# Mutating a nanobody against a stick insect COMM domain protein

An isoleucine sat among the charged side chains of a helical surface on the target, a COMM domain-containing protein from Phasmatodea, the stick and leaf insects. The starting binder, a 123-residue nanobody, gathered its framework and two of its binding loops around this nonpolar spot. All structures and binding outcomes here were computed in silico, not measured.

Target sequence, possibly a single domain: MPNKSLESISNALTSEQVFLEFLNRCIDEICGRKGPAYEVFKSSANWSLEEFKEFTKSIKIFFYEAVTKHWHKDELLENLDDLESSRQQLVLECLKIRKDEINVALQRDTCAISGPVLEDFDWSLKWVMGSSKLSSLREPLLTVDFHTSQGREKPTSISSETKPKINTVSLELDKQELKTLVSALQKAQDVLTSWQS

Starting nanobody: QVQLVESGGGLVQAGGSLRLSCAASESIRVFQYMGWFRQAPGPEREFVATISSLGDSTYYRNSVKGRFTISRDNAKNTVYLQMNNMKPEDTAVYYCAAGFSAPYDDAEYYNYWGQGTQVTVSS

Predicted structure:
């Protein structure tokens, strides 16, 4: 499906140089660097601050999905269908060159900054008494508690916070939902093992 | 993935000229900056010159302004550094670098680097 935000951005940033700069700045932000500055682009695009934020977010999501879903050229061009050929090529070239940088940044976020780390999990079966007006309904539900922690404590010269905070994310799953979760995790594991180089 | 290969280094007498080339394995038009740093004996790589995306703007270290000229050929995926009126202080290993963000004179902001080419200026 064509990306309407990319089309709007391409139409507003009529200079190819300015368009390329915006793309690279959005990728910089994905990668933990300073992103695009509203003041730099507002005169070129005549955007409000809210439009700028929305377009910046949309571009970051586009590159994030293109990398994480391993889009091939055909899938990329479907998303870019409303852009003229020269703009399509700029987006494709940016992605081709910066894909590995984006991957490294996404992996680093998983491990380093604020992403929770799964430490352990617990599960239990419970019976849900029916809310049906017809009769008591018993359904077995699996409760899974994921115990997560923040991966690294920030070194400071002031604070003495010593232990990572454990957070629990609870899911309630029926049998079919559990099968789906297990299947998705197995597919993710297969993808991770295929990344070994 | 993007590989940068320098050529054109060597020995030159003071006052002489050299031309360095940096060929990239991929299209260079998407780099915000592509240019040159150098390292004399010592720990730091020193900014020399860089050219912006699409070749519109050039930037130089003050000590080389007027003597060095940077240019690019997008069809050949190559950036050039023409070094004229060379001085013994220009002796260093010259590195080609490419990056996507400002500041243009900070090596930390360059993502890809060549292997370096030795330039020696004899007095």
């Amino acid at each position: 499906m064509p990306n309407k935000s990319l089309e709007s951005i391409s139409n507003a940033l009529t200079s190819e140089q300015v368009f390329l700069e915006f793309l690279n700045r959005c990728i910089d932000e994905i990668c933990g660097r300073k992103g695009p500055a509203y003041e730099v682009f507002k005169s070129s695009a005549n955007w409000s601050l809210e439009e700028f934020k929305e377009f910046t977010k949309s571009i970051k999501i586009f590159f994030y999905e293109a990398v994480t879903k391993h889009w091939h050229k055909d899938e990329l061009l479907e998303n870019l269908d409303d852009l003229e050929s020269s703009r399509q090529q700029l987006v494709l070239e940016c992605l081709k060159i910066r894909k590995d940088e984006i991957n490294v940044a996404l992996q680093r976020d998983t491990c380093a900054i604020s992403g929770p780390v799964l430490e352990d999990f617990d599960w239990s079966l419970k019976w849900v008494m029916g809310s049906s007006k017809l009769s008591s309904l018993r359904e077995p539900l699996l409760t899974v508690d994921f115990h997560t922690s923040q991966g690294r404590e920030k070194p400071t010269s002031i604070s003495s916070e010593t232990k990572p905070k454990i957070n629990t994310v609870s899911l309630e799953l029926d049998k079919q939902e559990l099968k789906t979760l297990v299947s998705a995790l197995q597919k993710a594991q297969d993808v991770l093992t295929s990344w070994q180089s | 993935q993007v590989q940068l290969v320098e050529s054109g280094g060597g020995l030159v007498q003071a006052g002489g000229s050299l031309r360095l080339s940096c060929a990239a394995s991929e299209s260079i038009r998407v780099f915000q900056y592509m240019g040159w740093f150098r390292q004399a004996p010592g720990p730091e790589r020193e900014f020399v010159a860089t050219i912006s995306s699409l070749g519109d703007s050039t930037y130089y270290r003050n000590s080389v302004k007027g003597r060095f000229t940077i240019s690019r050929d997008n069809a050949k995926n190559t950036v050039y550094l023409q070094m004229n009126n060379m001085k013994p202080e220009d002796t260093a290993v010259y590195y080609c670098a490419a990056g996507f963000s400002a500041p243009y004179d900070d090596a930390e902001y360059y993502n890809y680097w060549g292997q370096g080419t030795q330039v020696t200026v004899s007095s």

Numbering runs sequentially along each chain, not by an antibody scheme. The isoleucine was target I97, contacted by the binder's V2 (framework), V30 (CDR1), and F100 and Y112 (CDR3). Binder E26 and R29 formed salt bridges with target K96 and E93, respectively, while binder L54 (CDR2) rested against target Q17.

## Design 1: S to P at position 52, A to G at position 102

On this prediction, the two mutations would make binding much stronger. In CDR2, S52 had no stable contact, and P52 only grazed target Q17. In CDR3, A102 had brushed target R25, whereas G102 hydrogen-bonded to it through the backbone.

Binder E26, L54 and F100 gained contacts with target I97, L90 and N24, respectively, though V30 lost target L20. Proline restricts a backbone and glycine frees it, so together they may have reseated the loops. Both were carried forward.

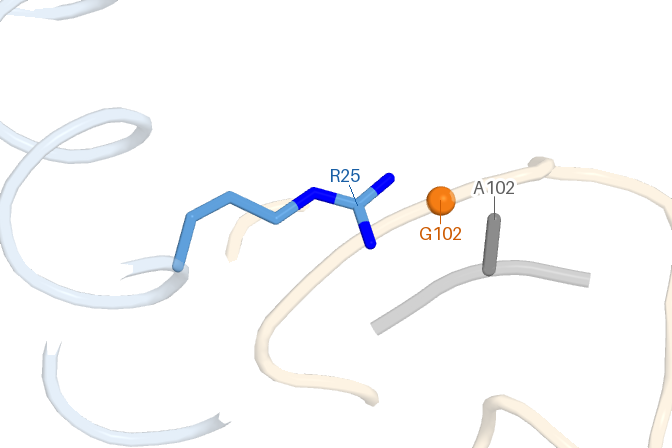
A to G at position 102 beside target R25, with the old side chain gray, the new one orange and target residues blue. Only one of the repeated predictions is pictured each time, with dashes for its possible hydrogen bonds; the text goes by what most predictions agree on, which may be fewer bonds.

## Design 2: F to Y at position 31, S to N at position 53

With these mutations installed, the nanobody was predicted to be a far inferior binder. F31 in CDR1 and S53 in CDR2 had both skimmed target L20. Larger polar groups may have fitted poorly beside that leucine, but the variant had no reliable pose in which to check.

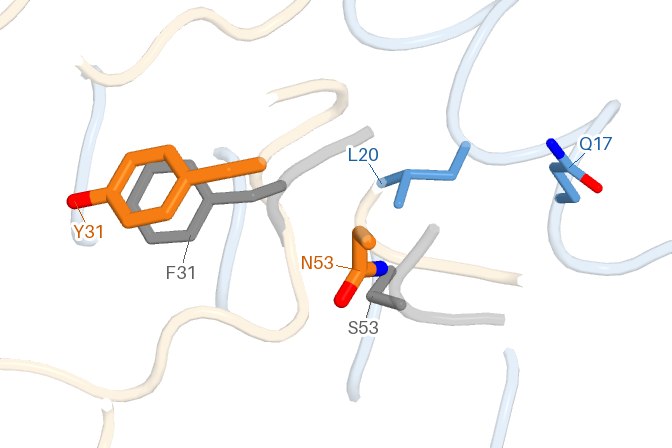
F to Y at position 31 and S to N at position 53, near target Q17 and L20.

## Design 3: S to Y at position 27, N to S at position 111

Modelled association was strongly disfavored relative to the best design so far. Binder S27 had lightly touched target E93 and I97, and binder N111 lay just within reach of target R33 and E101. Tyrosine may have crowded CDR1, although the uncertain placement left the cause open.

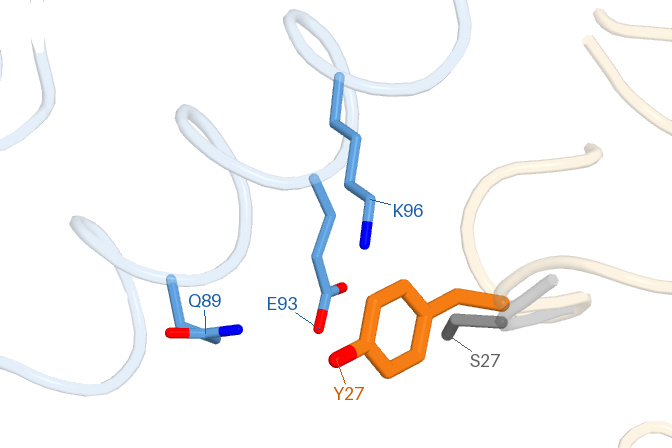
S to Y at position 27, with target Q89, E93 and K96.

## Design 4: F to Y at position 100, G to W at position 102

Predicted binding trailed far behind the best design so far, and no dependable pose emerged. Binder F100 had nestled against target N24, I97 and R98, while the G102 backbone bonded to target R25. Tyrosine adds only a hydroxyl, so the leap from glycine to tryptophan seemed the likelier disruption.

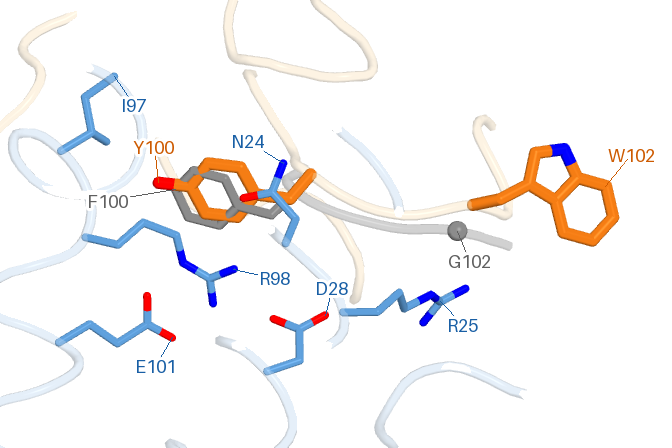
The mutations at positions 100 and 102, with target N24, R25, D28, I97, R98 and E101.

## Design 5: F to L at position 31, S to D at position 101

The prediction was for much weaker binding, with no trustworthy arrangement of the complex. Binder S101 had leaned on target R25 and hydrogen-bonded to target D28, so aspartate risked putting two negative charges together. Losing the F31 ring, despite its faint contact with target L20, may also have unsettled CDR1.

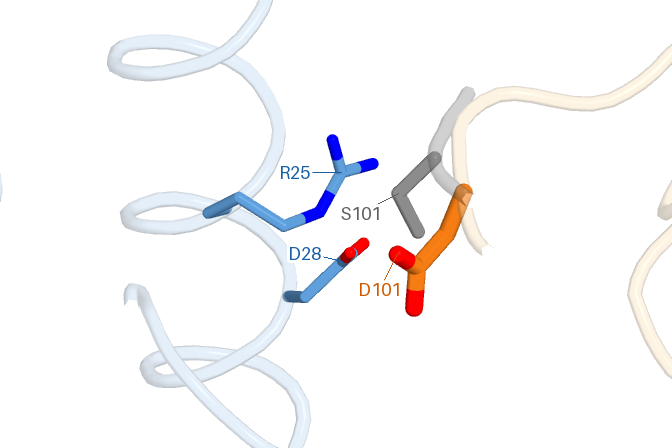
S to D at position 101, beside target R25 and D28.

## Design 6: G to I at position 99, S to A at position 101

This nanobody was expected to be a superior binder. Position 99 made no lasting target contact as either glycine or isoleucine. A101 still lay against target R25 but gave up the serine's hydrogen bond to target D28, and binder G102 lost its bond to R25.

The contacts did not explain the gain, though isoleucine might have steadied the base of CDR3. Both mutations joined the best design so far.

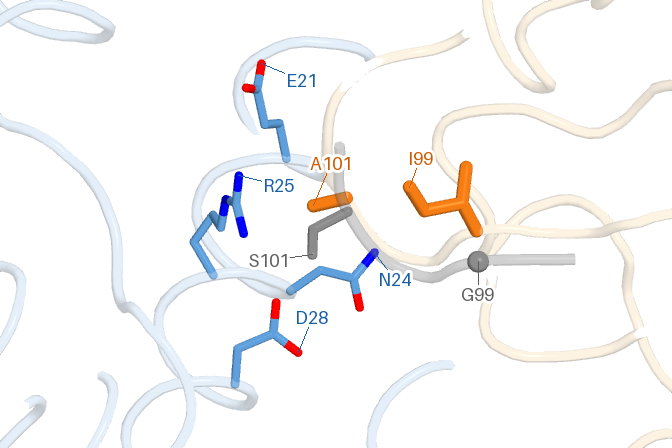
The mutations at positions 99 and 101, with target E21, N24, R25 and D28.

## Design 7: Q to L at position 32, A to P at position 107

Computed association was less favorable than for the best design so far. In CDR1, Q32 had rested on target E21; L32 reached target L20 and N24 as well, but in a different pose. Position 107 had no stable target contact before or after, although proline could have reshaped CDR3. Neither mutation was kept.

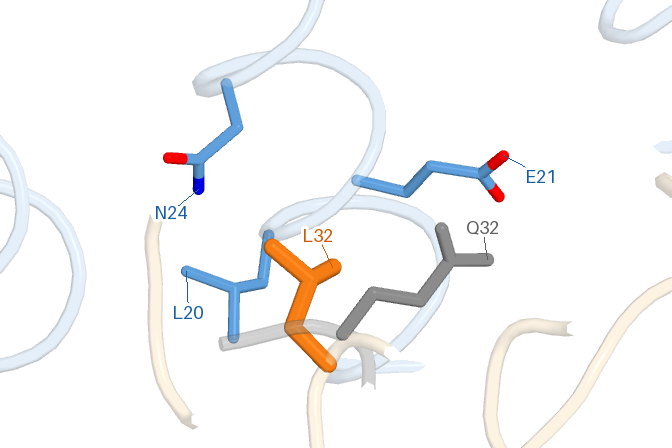
Q to L at position 32, among target L20, E21 and N24.

## Design 8: P to S at position 52, G to A at position 102

Modelled binding fell far short of the best design so far, and the pose became unreliable. These mutations undid design 1. Binder P52 and G102 had only grazed target Q17 and R25, respectively, which suggested that the pair mattered through loop shape more than direct contact.

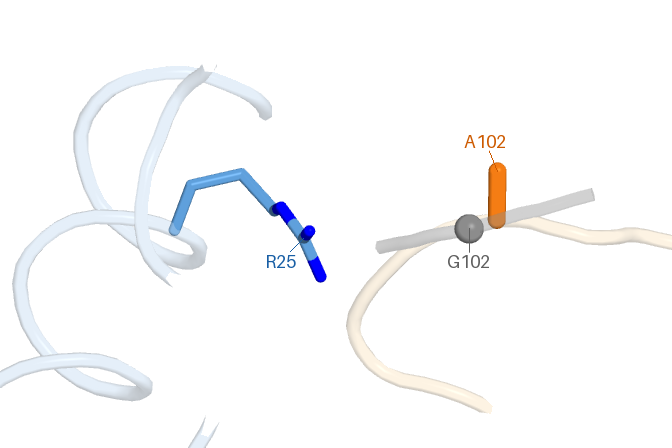
G to A at position 102, next to target R25.

## Design 9: F to V at position 31, L to V at position 54

These mutations were predicted to weaken binding greatly. Binder L54 had spanned target E16, Q17, L20 and L90. In an altered pose, V54 met target Q17, V18 and E21, while V31 formed a backbone hydrogen bond to Q17 in place of the phenylalanine's light touch on L20. Valine may have been too short to reach the target's leucines from position 54.

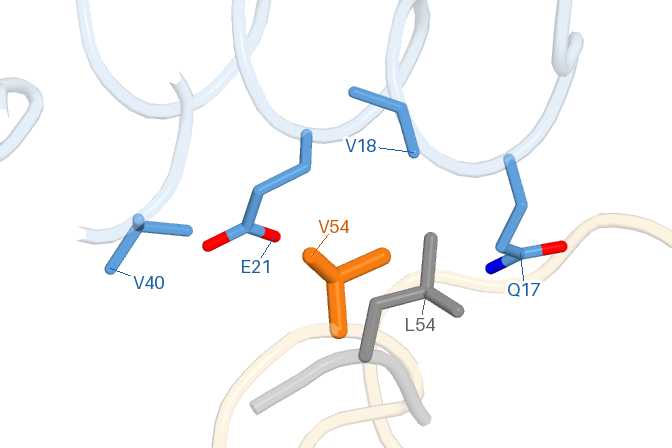
L to V at position 54, with the old binder overlaid on the new pose near target Q17, V18, E21 and V40.

## Design 10: S to L at position 27, Y to Q at position 33

The model made this a far inferior binder. L27 pressed against target E93, which serine had only brushed, while Q33 lost the tyrosine's faint contact with target Q17. Binder R29 also came away from target L90. A greasy leucine suits a carboxylate poorly, and removing the tyrosine ring may have cost CDR1 internal support.

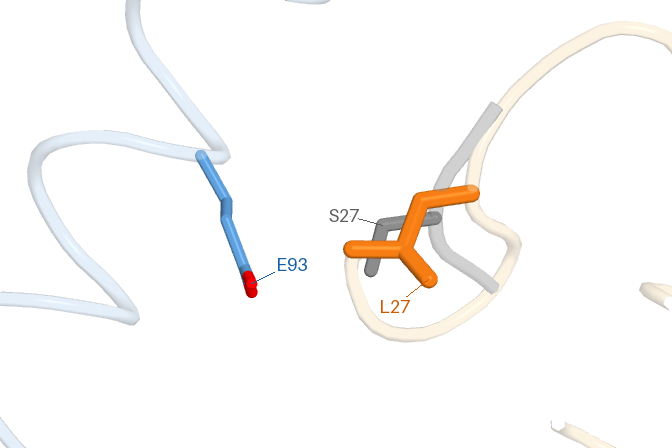
S to L at position 27, beside target E93.

## Design 11: R to Y at position 29, L to E at position 54

Predicted association was heavily disfavored, and the variant could not be placed reliably. Binder R29 had lain along target L90 and paired with target E93, a salt bridge tyrosine cannot make. Glutamate at position 54 would bring a negative charge toward target E16, L20 and L90, where leucine had packed. Either mismatch could have contributed.

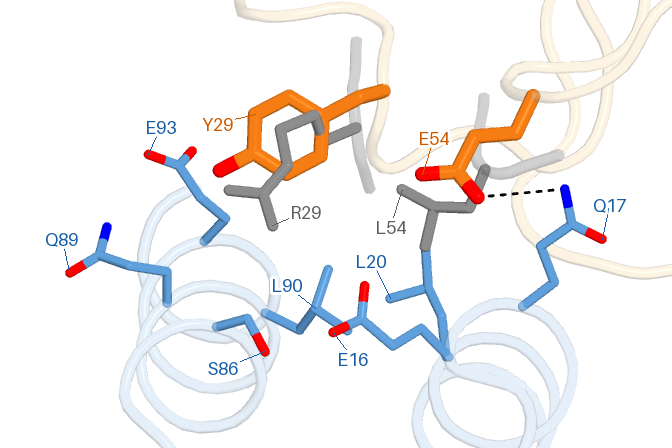
The mutations at positions 29 and 54, with target E16, Q17, L20, S86, Q89, L90 and E93.

## Design 12: P to S at position 52, A to S at position 101

Computed binding trailed that of the best design so far. S52 grazed target Q17 just as proline had, and S101 kept the alanine's contact with target R25 while adding a hydrogen bond to it. The contacts thus did not explain the decline. Design 8 also carried S52 but lost G102 and fared worse, hinting that the glycine was useful.

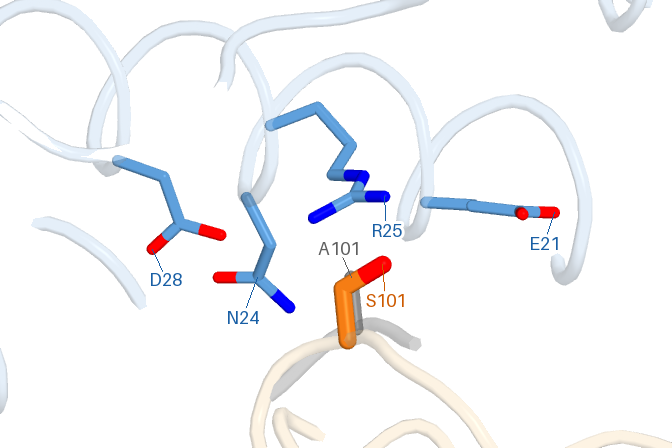
A to S at position 101, with target E21, N24, R25 and D28.

## Design 13: R to M at position 29, S to R at position 53

On this prediction, binding would be much weaker. M29 lost the salt bridge to target E93 and only skimmed target L20 and L90. R53 formed a salt bridge with target E16, and binder Q1 gained a backbone hydrogen bond to target I97. However, binder L54 lost its packing with target E16, L20 and L90. The new polar contacts apparently could not repay these losses.

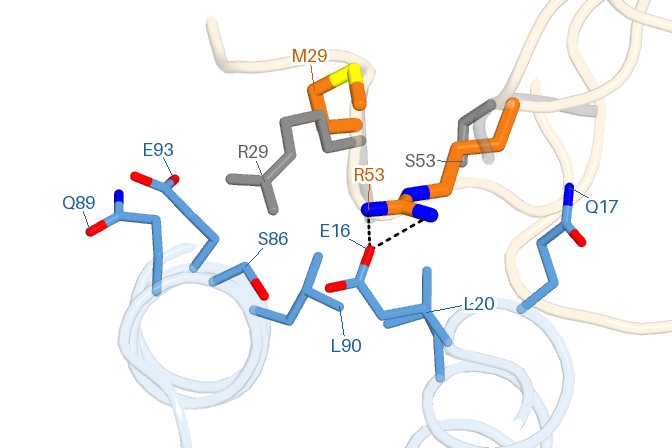
The mutations at positions 29 and 53, with target E16, Q17, L20, S86, Q89, L90 and E93.

## Design 14: V to L at position 30, P to N at position 52

This variant was predicted to be a far poorer binder and had no credible pose. Binder V30 had fitted against target E93, C94 and I97, with its backbone bonded to target N24. Leucine is also nonpolar but may have been too long for that space. Asparagine at position 52 removed the proline's backbone restraint too, so the cause remained ambiguous.

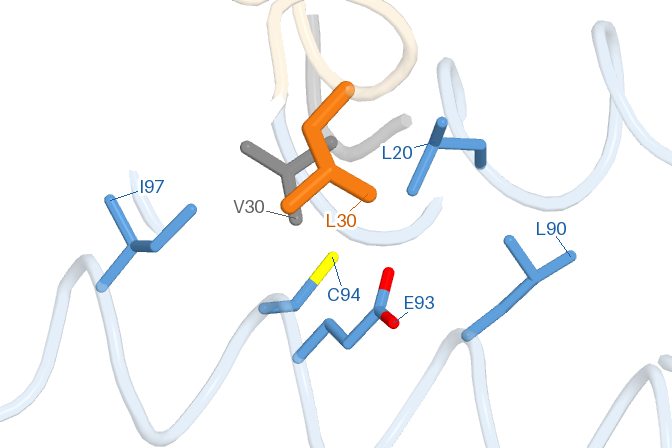
V to L at position 30, among target L20, L90, E93, C94 and I97.

## Design 15: S to G at position 27, V to D at position 30

Modelled association was far less favorable than for the best design so far. The pose changed, and neither G27 nor D30 held a stable target contact. Aspartate in the valine's place would have buried a charge against target C94 and I97, close to the acidic E93, which plausibly drove CDR1 away.

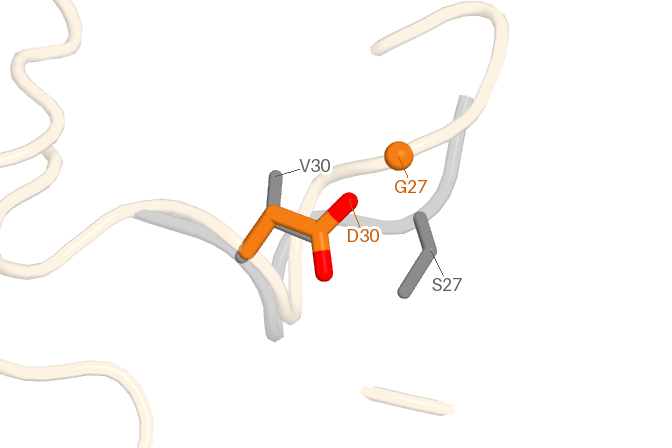
The mutations at positions 27 and 30, with the old binder overlaid on the new pose and no target residue close enough to draw.

## Design 16: Q to L at position 32, D to S at position 56

Predicted binding surpassed that of the best design so far. L32 kept the glutamine's contact with target E21 and added packing and a backbone hydrogen bond with target Q17. Position 56 in CDR2 had no persistent contact either way, though losing its negative charge may have helped against a site rich in glutamates.

L32 had also appeared in the weaker design 7, so the accompanying mutation evidently mattered, and leucine alone could not take the credit. L32 and S56 were carried forward.

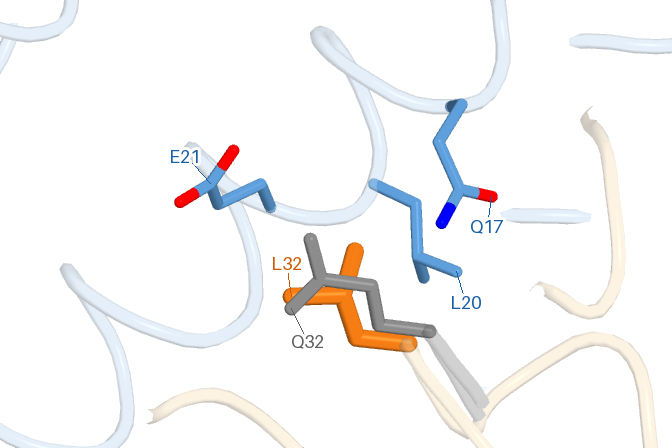
Q to L at position 32, beside target Q17, L20 and E21.

## Design 17: S to N at position 27, Y to F at position 109

The prediction was for weaker binding. In the best design so far, binder S27 now hydrogen-bonded to target E93; N27 touched that glutamate without the bond. Position 109 in CDR3 made no stable target contact with either ring. The lost bond offered the more direct explanation, although the tyrosine hydroxyl might have supported its own loop.

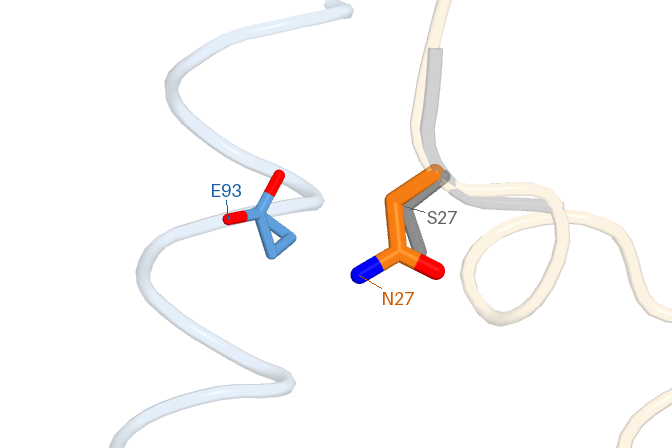
S to N at position 27, next to target E93.

## Design 18: L to W at position 54, F to Y at position 100

This nanobody was expected to be a roughly equivalent binder. W54 retained target E16 and Q17 but lost L20 and L90, while Y100 retained target N24 and R98 but lost I97. Binder L32 gained target L20, and the S53 backbone bonded to target Q17, perhaps compensating.

Tolerance of Y100 here pointed toward W102 as the difficulty in design 4. Neither mutation was adopted.

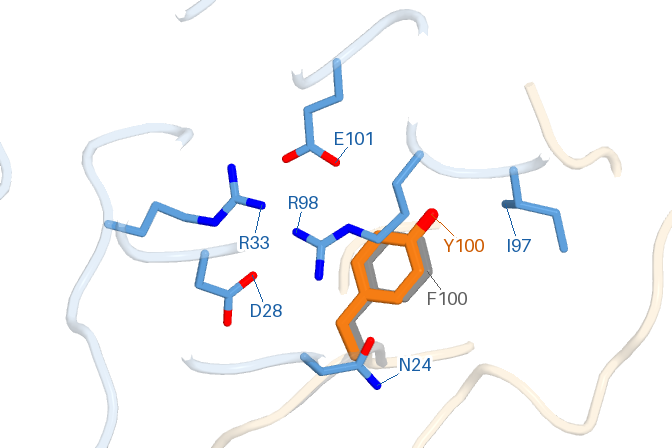
F to Y at position 100, with target N24, D28, R33, I97, R98 and E101.

## The resulting nanobody

Design 16 was the best overall, with a confidently modelled interface and far stronger predicted binding than the start. It carried L32, P52, S56, I99, A101 and G102.

Final sequence: QVQLVESGGGLVQAGGSLRLSCAASESIRVFLYMGWFRQAPGPEREFVATIPSLGSSTYYRNSVKGRFTISRDNAKNTVYLQMNNMKPEDTAVYYCAAIFAGPYDDAEYYNYWGQGTQVTVSS

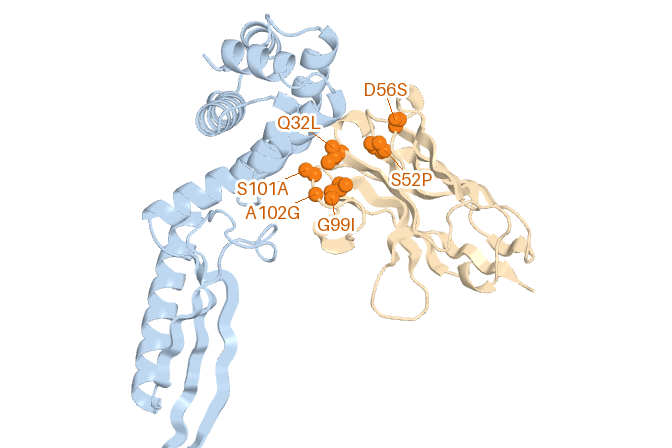
The final complex, with the target pale blue, the binder pale orange and the mutated side chains as orange spheres.

## What this target wants from a binder

The predictions favored a compact nonpolar side chain at binder position 30, against target C94 and I97, and an aromatic ring at 100, against target N24 and R98. Both positions also bonded to N24 through their backbones. Binder E26 and R29 supplied complementary charges for target K96 and E93, with a small serine at 27 bonding to E93. Binder L32 and L54 gripped target Q17, and L54 extended to target L20 and L90, although tryptophan was tolerated there alongside Y100.

Around those contacts, the predictions favored P52 with G102, I99 with a small A101 against target R25, and L32 with S56. Because mutations came in pairs, these preferences applied to combinations. The predictions argued against acidic residues at binder positions 30, 54 and 101, larger side chains at 27, 53 and 102, and replacing R29 or F31. Extra contacts alone did not ensure better predicted binding, particularly when the pose shifted or nonpolar packing was lost.